# Side-chain substitutions in a minibinder against an M1 peptidase domain protein

A binder at this site faced a mixed chemical problem: it had to cover leucine, isoleucine, methionine and tryptophan side chains on the target's helices while accommodating the acidic and polar groups beside them. Burying nonpolar surface is generally favorable, but burying a polar group without a partner has a cost. The target was a peptidase M1 membrane alanine aminopeptidase domain-containing protein from Eubacteriales, possibly a single domain of it.

Target sequence: MAGGGYAGDGASLLDEADFTAHNLGDADKGGGAAEVMIHELVHQWWGLGNMFDTADPWSAEGLTCYTTYRIAKELYGEDYAREHYVNQWRAEVEDYYLNFYVRRPEYLEALPEAERLAISNSLSGMRRYSEMPLKILKAEELVGGEAAMDELLHGLFNRELDPMYPYLTYQEFLDACGLTEEDLTLD

Starting binder, with 67 residues and three helices: SIYDFILRVRRWLAERYSSPTMDIIYREYKKAVRDTEKEAKRKGIKNDKEIFLIILSRLRRIRRRYQ

Backbone model:
């Protein structure tokens, strides 16, 4: 998870600096504990109130990370949010595309299964937690800004569900934005 | 306070993405936060980190039930 270093089951991964009481609401002191709580609260909407089709790299995590960024920007300011979310996402996406096993997947497929799955899961995480929120941020820009994106997301959240497949898909997100996958190519 | 922080975040979300579905989910989250407050008072827990971790654990448990 960007902006706080938290990525696992919560209690054992947080340190004392993350928990000073002023960190939770102080724009100059925003930190990992507050953002872990924000991320968990955002999952009420993305992941619980709206179930997601997991079609890597699409999952609930992309919109959750994007929304966490939006809330962190309001709480801690634009410079903080750019540094701790957008810049971190960009760095991780760059690392993803420079990764040996991304560039030479035949060597990944040759590894023992346990190692292959661990690396595949880690690479998938870089896309789910960094690439996808960047694409969502690009979609926000293309649709005309935060207010336009919020209206589109509100409509998606309240859409009429297909009883045979009641999951929010990447294609539904693209269609709501009036965009194609090519429009969201990062660069 | 921790409780004020949680309410502020929830308000941000509810203002933008309101839905009848969220009333049901919020009831469970609201109860989890209130139960934590009652437990902290009963046990004399005043440390913000400890209270925060109890709340976070309870919210994650709720989410895991839906997955």

Nothing was measured in a laboratory: every structure and outcome here was computed. Each variant was made by substitution in the working design, the best binder up to that point, and was compared with it.

Variant 1. Leu56 to Gln, in the binder's third helix, left the modelled interaction about the same. Leucine had rested against the target's Val36 and Glu40, whereas glutamine only grazed its Ala11 and Glu40. The leucine's packing apparently counted for little in this pose, or was offset by small adjustments elsewhere. The starting binder remained the working design.

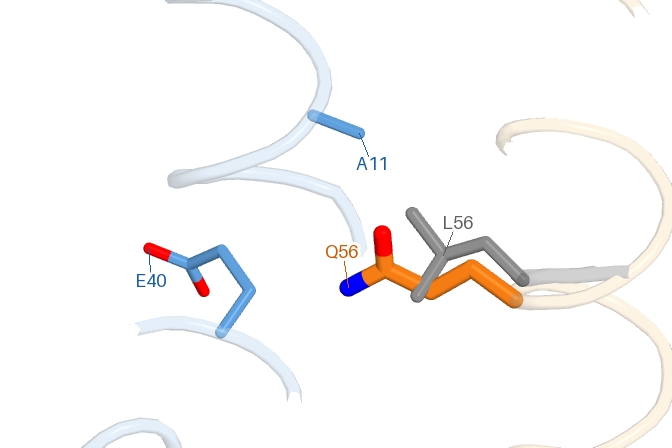
Leu56 to Gln near target Ala11 and Glu40, with the old binder laid onto the new pose, the old side chain gray, the new one orange and target residues blue. The close-ups each come from a single predicted structure, whose polar contacts are dashed; some don't hold up in repeat predictions, and the text doesn't count them.

Variant 2. Arg10 to Leu and Leu13 to Phe, both in the first helix, made the modelled interaction stronger. Arg10 had only brushed the target's Gln44 and Trp45, while leucine settled against Trp45, whose broad ring suits a nonpolar neighbor. Phe13 kept the old contacts with target Val42, Trp45 and Ile71 and added Thr67. The pose also shifted, giving binder Arg8 a salt bridge to target Glu74 and costing binder Tyr17 its hydrogen bonds. This variant could not separate the two substitutions, and both were carried forward.

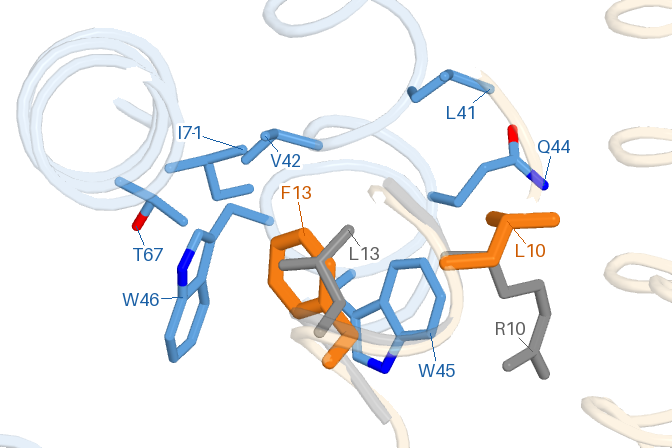
Arg10 to Leu and Leu13 to Phe, with target Val42, Gln44, Trp45, Thr67 and Ile71.

Variant 3. With Trp12 to Gly in the first helix and Leu59 to Gln in the third, the modelled interaction became much weaker. Tryptophan had covered the target's Thr67, Arg70 and Ile71 and hydrogen-bonded to its Glu74; glycine held none of these. Gln59 gained a hydrogen bond to target Gln44, which leucine had scarcely reached. The missing ring, together with glycine's tendency to loosen helices, seemed the likelier cause, though it was not tested alone. The pair was discarded.

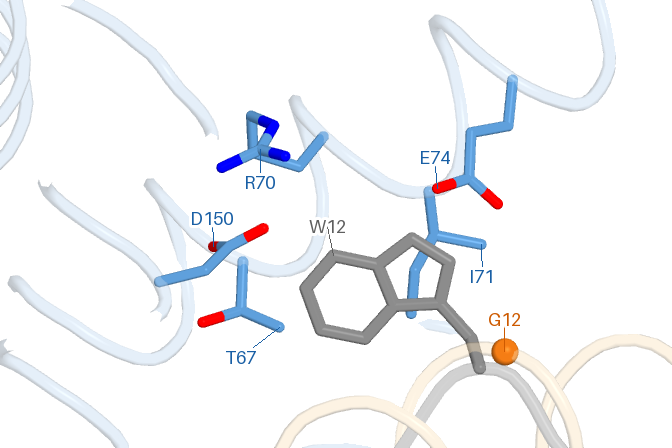
Trp12 to Gly, with target Thr67, Arg70, Ile71 and Glu74.

Variant 4. Ile2 to Val made no appreciable difference to the modelled interaction and was not kept. At the start of the first helix, both side chains touched the target's Met37, so the extra carbon of isoleucine appeared dispensable.

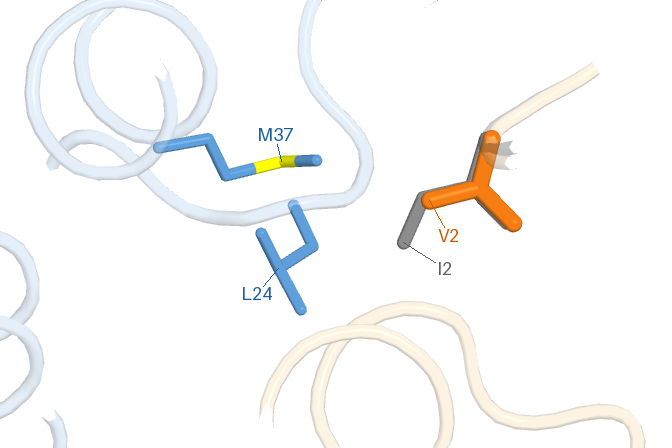
Ile2 to Val beside target Leu24 and Met37.

Variant 5. Val9 to Phe in the first helix, combined with Gln67 to Lys at the C-terminus, weakened the modelled interaction greatly. Valine had fitted against the target's Leu41 and Ile71, whereas phenylalanine met Ile71 and Leu75. Lys67 lost the glutamine's hydrogen bond to the backbone of target Leu48, and binder Arg8 and Arg16 both lost salt bridges to target Glu74. The ring may have been too bulky for a closely fitted position, although the lysine could have contributed. Neither substitution was retained.

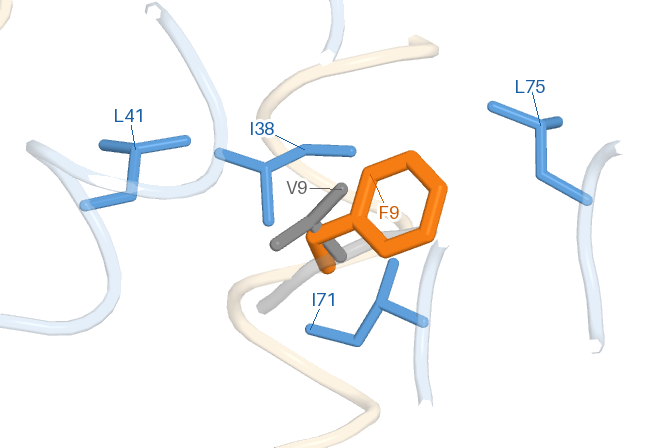
Val9 to Phe among target Ile38, Leu41, Ile71 and Leu75.

Variant 6. After Glu50 to Asp, the modelled interaction was essentially unchanged. Neither acid made a lasting contact with the target from this third-helix position, which probably explained the indifference. Glu50 stayed.

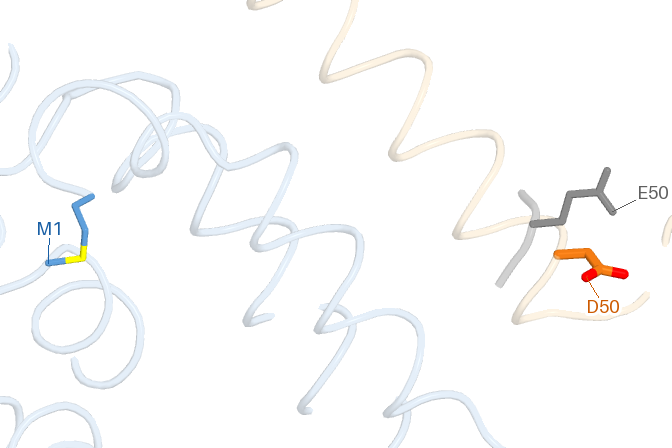
Glu50 to Asp, with target Met1.

Variant 7. Trp12 to Phe held the modelled interaction roughly level. Phenylalanine still lay against the target's Thr67, Arg70 and Ile71 but could not hydrogen-bond to its Glu74. Set beside the glycine variant, this suggested that covering the patch mattered more than making that bond. The working design kept tryptophan.

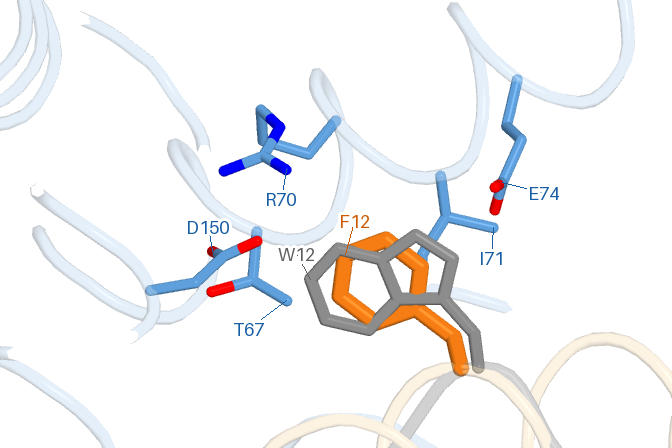
Trp12 to Phe, with target Thr67, Arg70, Ile71 and Glu74.

Variant 8. Ile6 to Leu and Arg8 to Phe, in the first helix, gave a weaker modelled interaction and were dropped. Leu6 kept the contact with target Leu41 and added Met37. Phe8 replaced the salt bridge to target Glu74 with packing against Glu74 and Leu75. A nonpolar ring beside a carboxylate may have hindered its hydration, but either substitution could have been responsible.

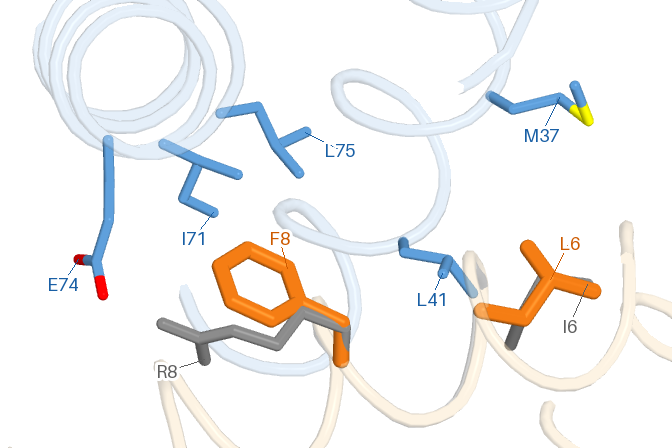
Ile6 to Leu and Arg8 to Phe, with target Met37, Leu41, Glu74 and Leu75.

Variant 9. Arg8 to Lys had little effect on the modelled interaction. Lysine leaned on the target's Leu75 and did not form the salt bridge to its Glu74. That bridge therefore seemed expendable, and its loss alone was an unlikely explanation for the previous result. Arg8 remained.

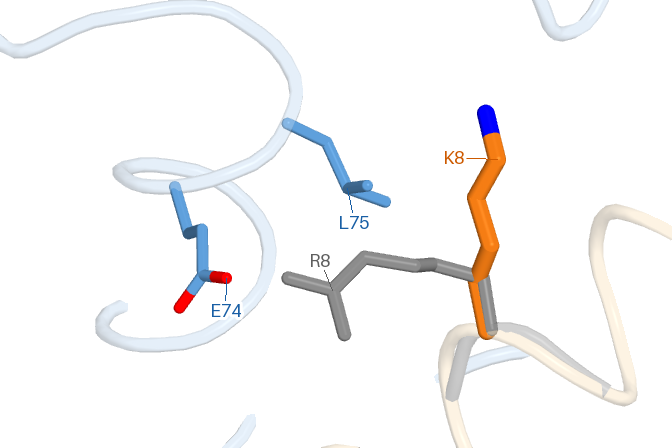
Arg8 to Lys beside target Glu74 and Leu75.

Variant 10. Asn47 to Gln, in the loop before the third helix, left the modelled interaction much as it was. The longer amide lost a hydrogen bond to the target's Glu16 and found no other steady partner. Such bonds often yield little because water competes for both groups, which may have applied here. The substitution was not adopted.

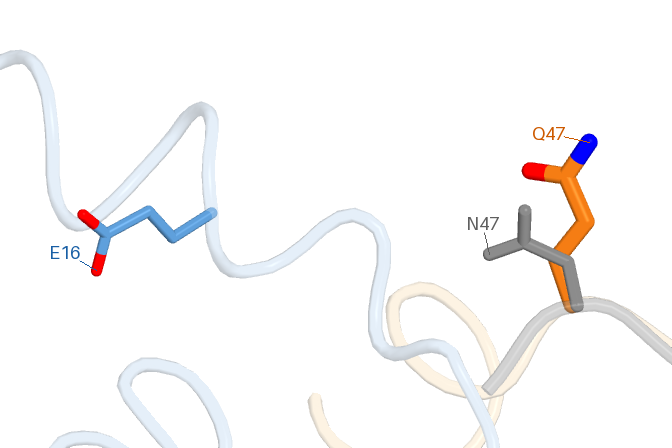
Asn47 to Gln, with target Glu16.

Variant 11. When Leu10 to Trp was paired with Phe52 to Asn, the modelled interaction got far weaker. Trp10 still met the target's Trp45, as leucine had. In the third helix, however, Phe52 had spanned target Leu14, Met37, Glu40 and Leu41, and the small polar asparagine held on to none of them. The pose shifted too. Uncovering that largely nonpolar patch was a plausible cause, though added bulk at position 10 could not be excluded. Both substitutions were rejected.

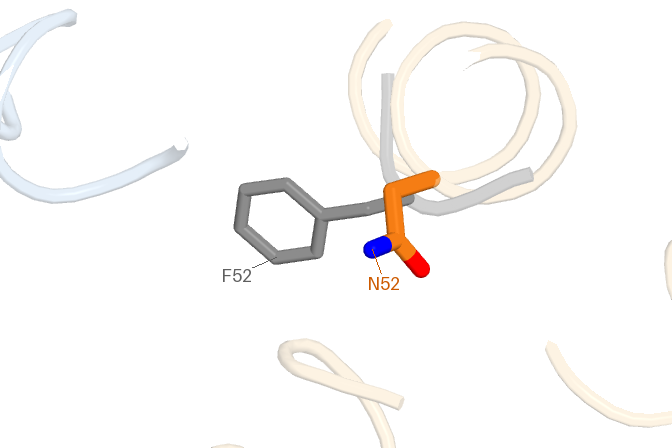
Phe52 to Asn, with the old binder laid onto the new pose and no target residue near enough to draw.

Variant 12. Tyr29 to Arg, in the second helix, strengthened the modelled interaction. Tyrosine had hydrogen-bonded to the target's Gln44 and touched its Trp45; arginine kept only the hydrogen bond. Elsewhere, binder Leu56 reached target Leu41 and binder Arg60 gained a backbone hydrogen bond to target Gln44, while binder Gln67 lost its bond to target Leu48. A flexible, positive donor may have suited this acidic target and let the third helix settle, though the residue's own contacts did not explain the gain. Arg29 joined the working design.

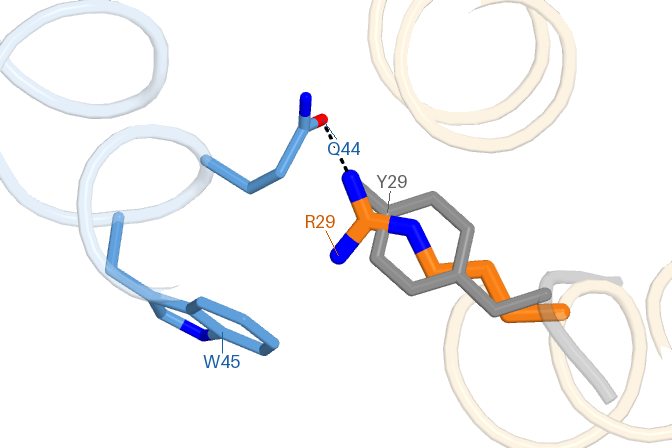
Tyr29 to Arg beside target Gln44 and Trp45.

Variant 13. Trp12 to Phe together with Ser18 to Gln, in the loop after the first helix, made the modelled interaction weaker. Phe12 retained target Arg70 and Ile71 but lost Thr67 and the hydrogen bond to Glu74. Gln18 kept a backbone hydrogen bond to target His154 and added one to Asn158, while binder Tyr17 parted from target Phe157. Since Phe12 alone had been tolerated earlier, suspicion fell on Gln18, the combination or the changed background. The pair was set aside.

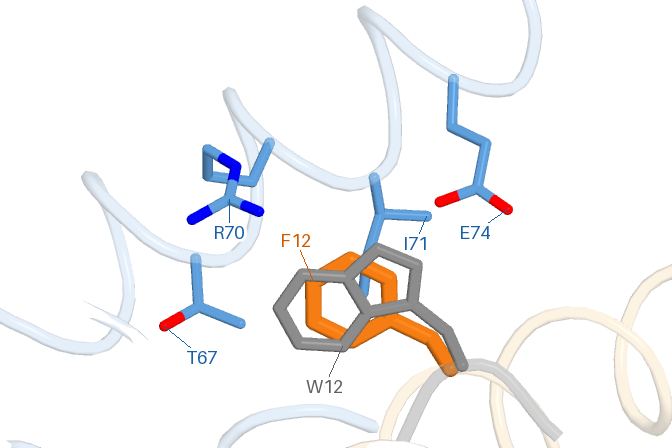
Trp12 to Phe near target Thr67, Arg70, Ile71 and Glu74.

Variant 14. Phe13 to Leu, a return to the starting residue, produced a stronger modelled interaction and was carried forward. Leucine gave up target Thr67 but kept Val42, Trp45 and Ile71. New hydrogen bonds linked binder Ser18, Asp48 and Arg60 to target Asn158, His22 and Gly8, respectively, so the smaller side chain perhaps allowed better overall seating. The result also pointed to Leu10 as the useful half of variant 2, although Arg29 had since changed the context.

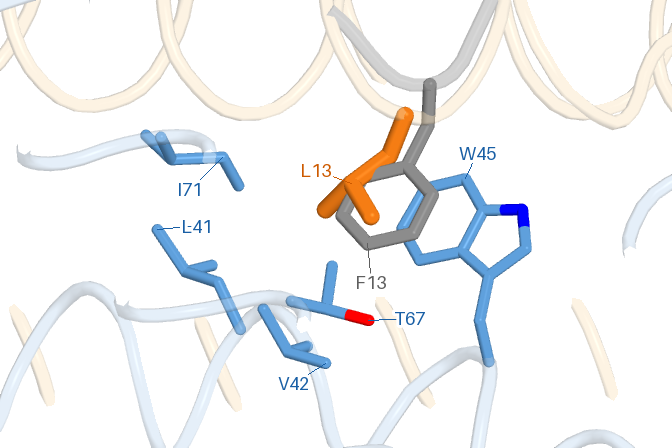
Phe13 to Leu among target Val42, Trp45, Thr67 and Ile71.

Variant 15. Ser19 to Glu in the first loop, with Leu56 to Asn, left the modelled interaction weaker. Glu19 lay against target Asn158, which serine had only skimmed, while Asn56 exchanged packing on target Glu40 for glancing contacts. Binder Ile6, Tyr17 and Met22 also lost their respective contacts with target Met37, His154 and Trp45. Glutamine had been tolerated at position 56 in the starting pose, so polarity alone was a doubtful explanation; asparagine's poor fit to helices or the added negative charge may have mattered. Neither was kept.

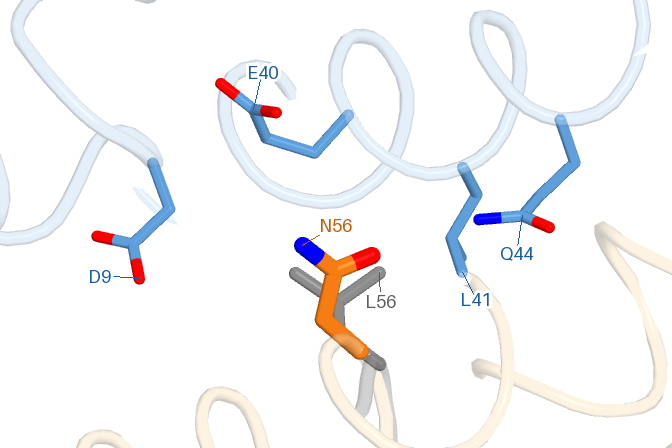
Leu56 to Asn, with target Asp9, Glu40, Leu41 and Gln44.

Variant 16. Ile25 to Val scarcely moved the modelled interaction. This second-helix position had touched the target in the starting pose, but now neither residue did so steadily, consistent with the lack of effect. Isoleucine stayed.

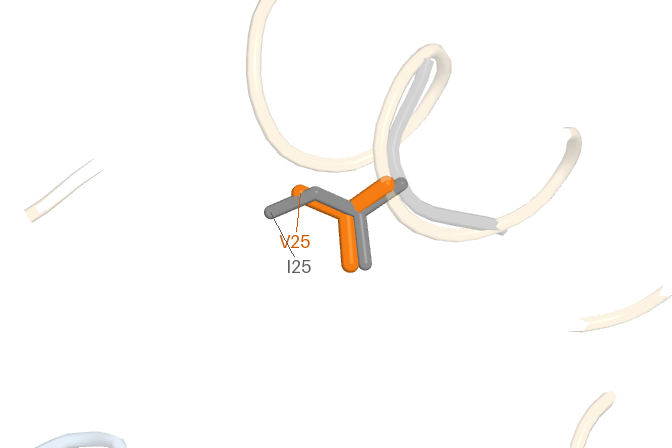
Ile25 to Val, with no target residue close enough to be shown.

Variant 17. With Arg60 to Phe, in the third helix, the modelled interaction stayed about as strong. The ring lost arginine's hydrogen bond to the backbone of target Gly8 and touched Gly10 instead. Packing on target Leu48 and the backbone hydrogen bond to target Gln44 survived, suggesting that the charge was not essential. Arg60 was retained.

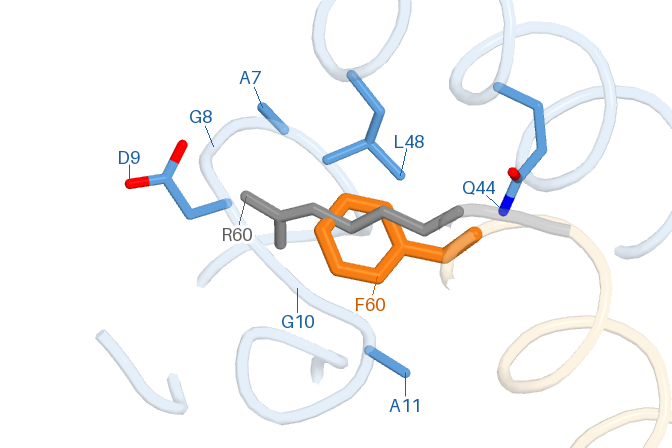
Arg60 to Phe, with target Gly8, Gly10, Gln44 and Leu48.

Variant 18. Arg8 to His and Leu13 to Ile weakened the modelled interaction and were not adopted. His8 touched target Leu75, as arginine by then did, and added a hydrogen bond to target Glu74. Ile13 met the same target residues as leucine: Val42, Trp45 and Ile71. These contacts did not explain the decline, but binder Arg60 lost its hydrogen bonds to target Gly8 and Gln44, hinting at a subtle change in seating.

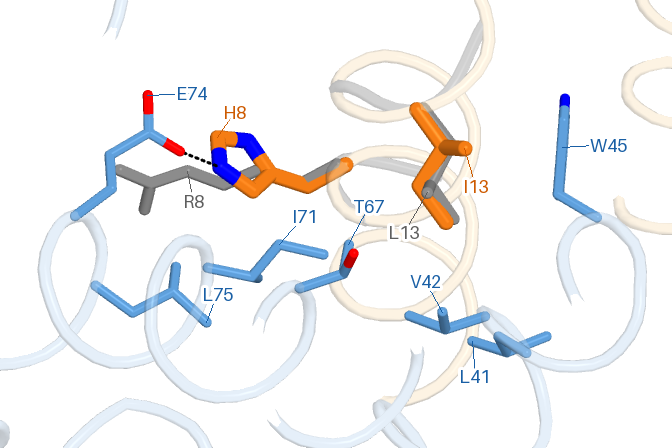
Arg8 to His and Leu13 to Ile, with target Val42, Trp45, Ile71, Glu74 and Leu75.

The best design overall was variant 14, with a confidently predicted interface and a modelled interaction far stronger than at the start. It differed from the starting binder only by Arg10 to Leu and Tyr29 to Arg.

Final sequence: SIYDFILRVLRWLAERYSSPTMDIIYRERKKAVRDTEKEAKRKGIKNDKEIFLIILSRLRRIRRRYQ

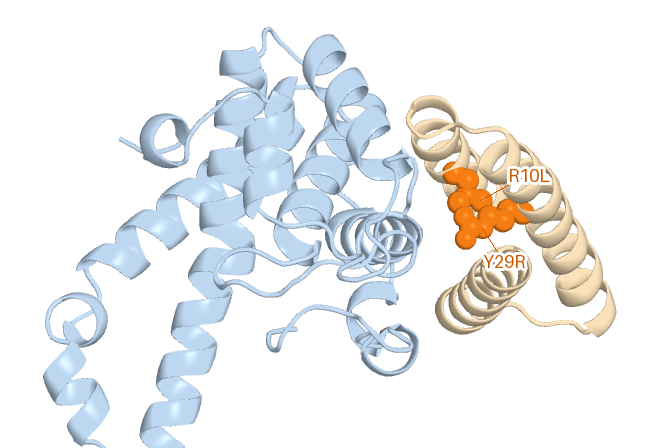
The final complex, with the target pale blue, the binder pale orange and the changed side chains, Leu10 and Arg29, as orange spheres.

For this target, the predictions favored a nonpolar face on the binder's first helix. Binder Phe5, Ile6 and a compact Val9 covered the region around target Met37, Leu41 and Ile71, while leucines at 10 and 13 met target Trp45. Position 12 appeared to need an aromatic ring against target Arg70 and Ile71. Binder Phe52 covered the patch around target Leu14 and Met37, and binder Tyr17 and Met22, never varied, lay against target Trp45 and Phe157. At the polar edge, arginine was preferred to tyrosine at position 29, facing target Gln44.

The predictions disfavored variants that removed the ring at binder position 12 or 52 or enlarged position 9, although each warning came from paired substitutions. Smaller losses came with pairs that put a ring at position 8 or altered Ser18 or Ser19. Individual polar contacts from binder positions 8, 47 and 60 could be given up with little predicted effect. Overall, the models favored nonpolar side chains sized to fit the site over extra bulk or the preservation of every polar bond.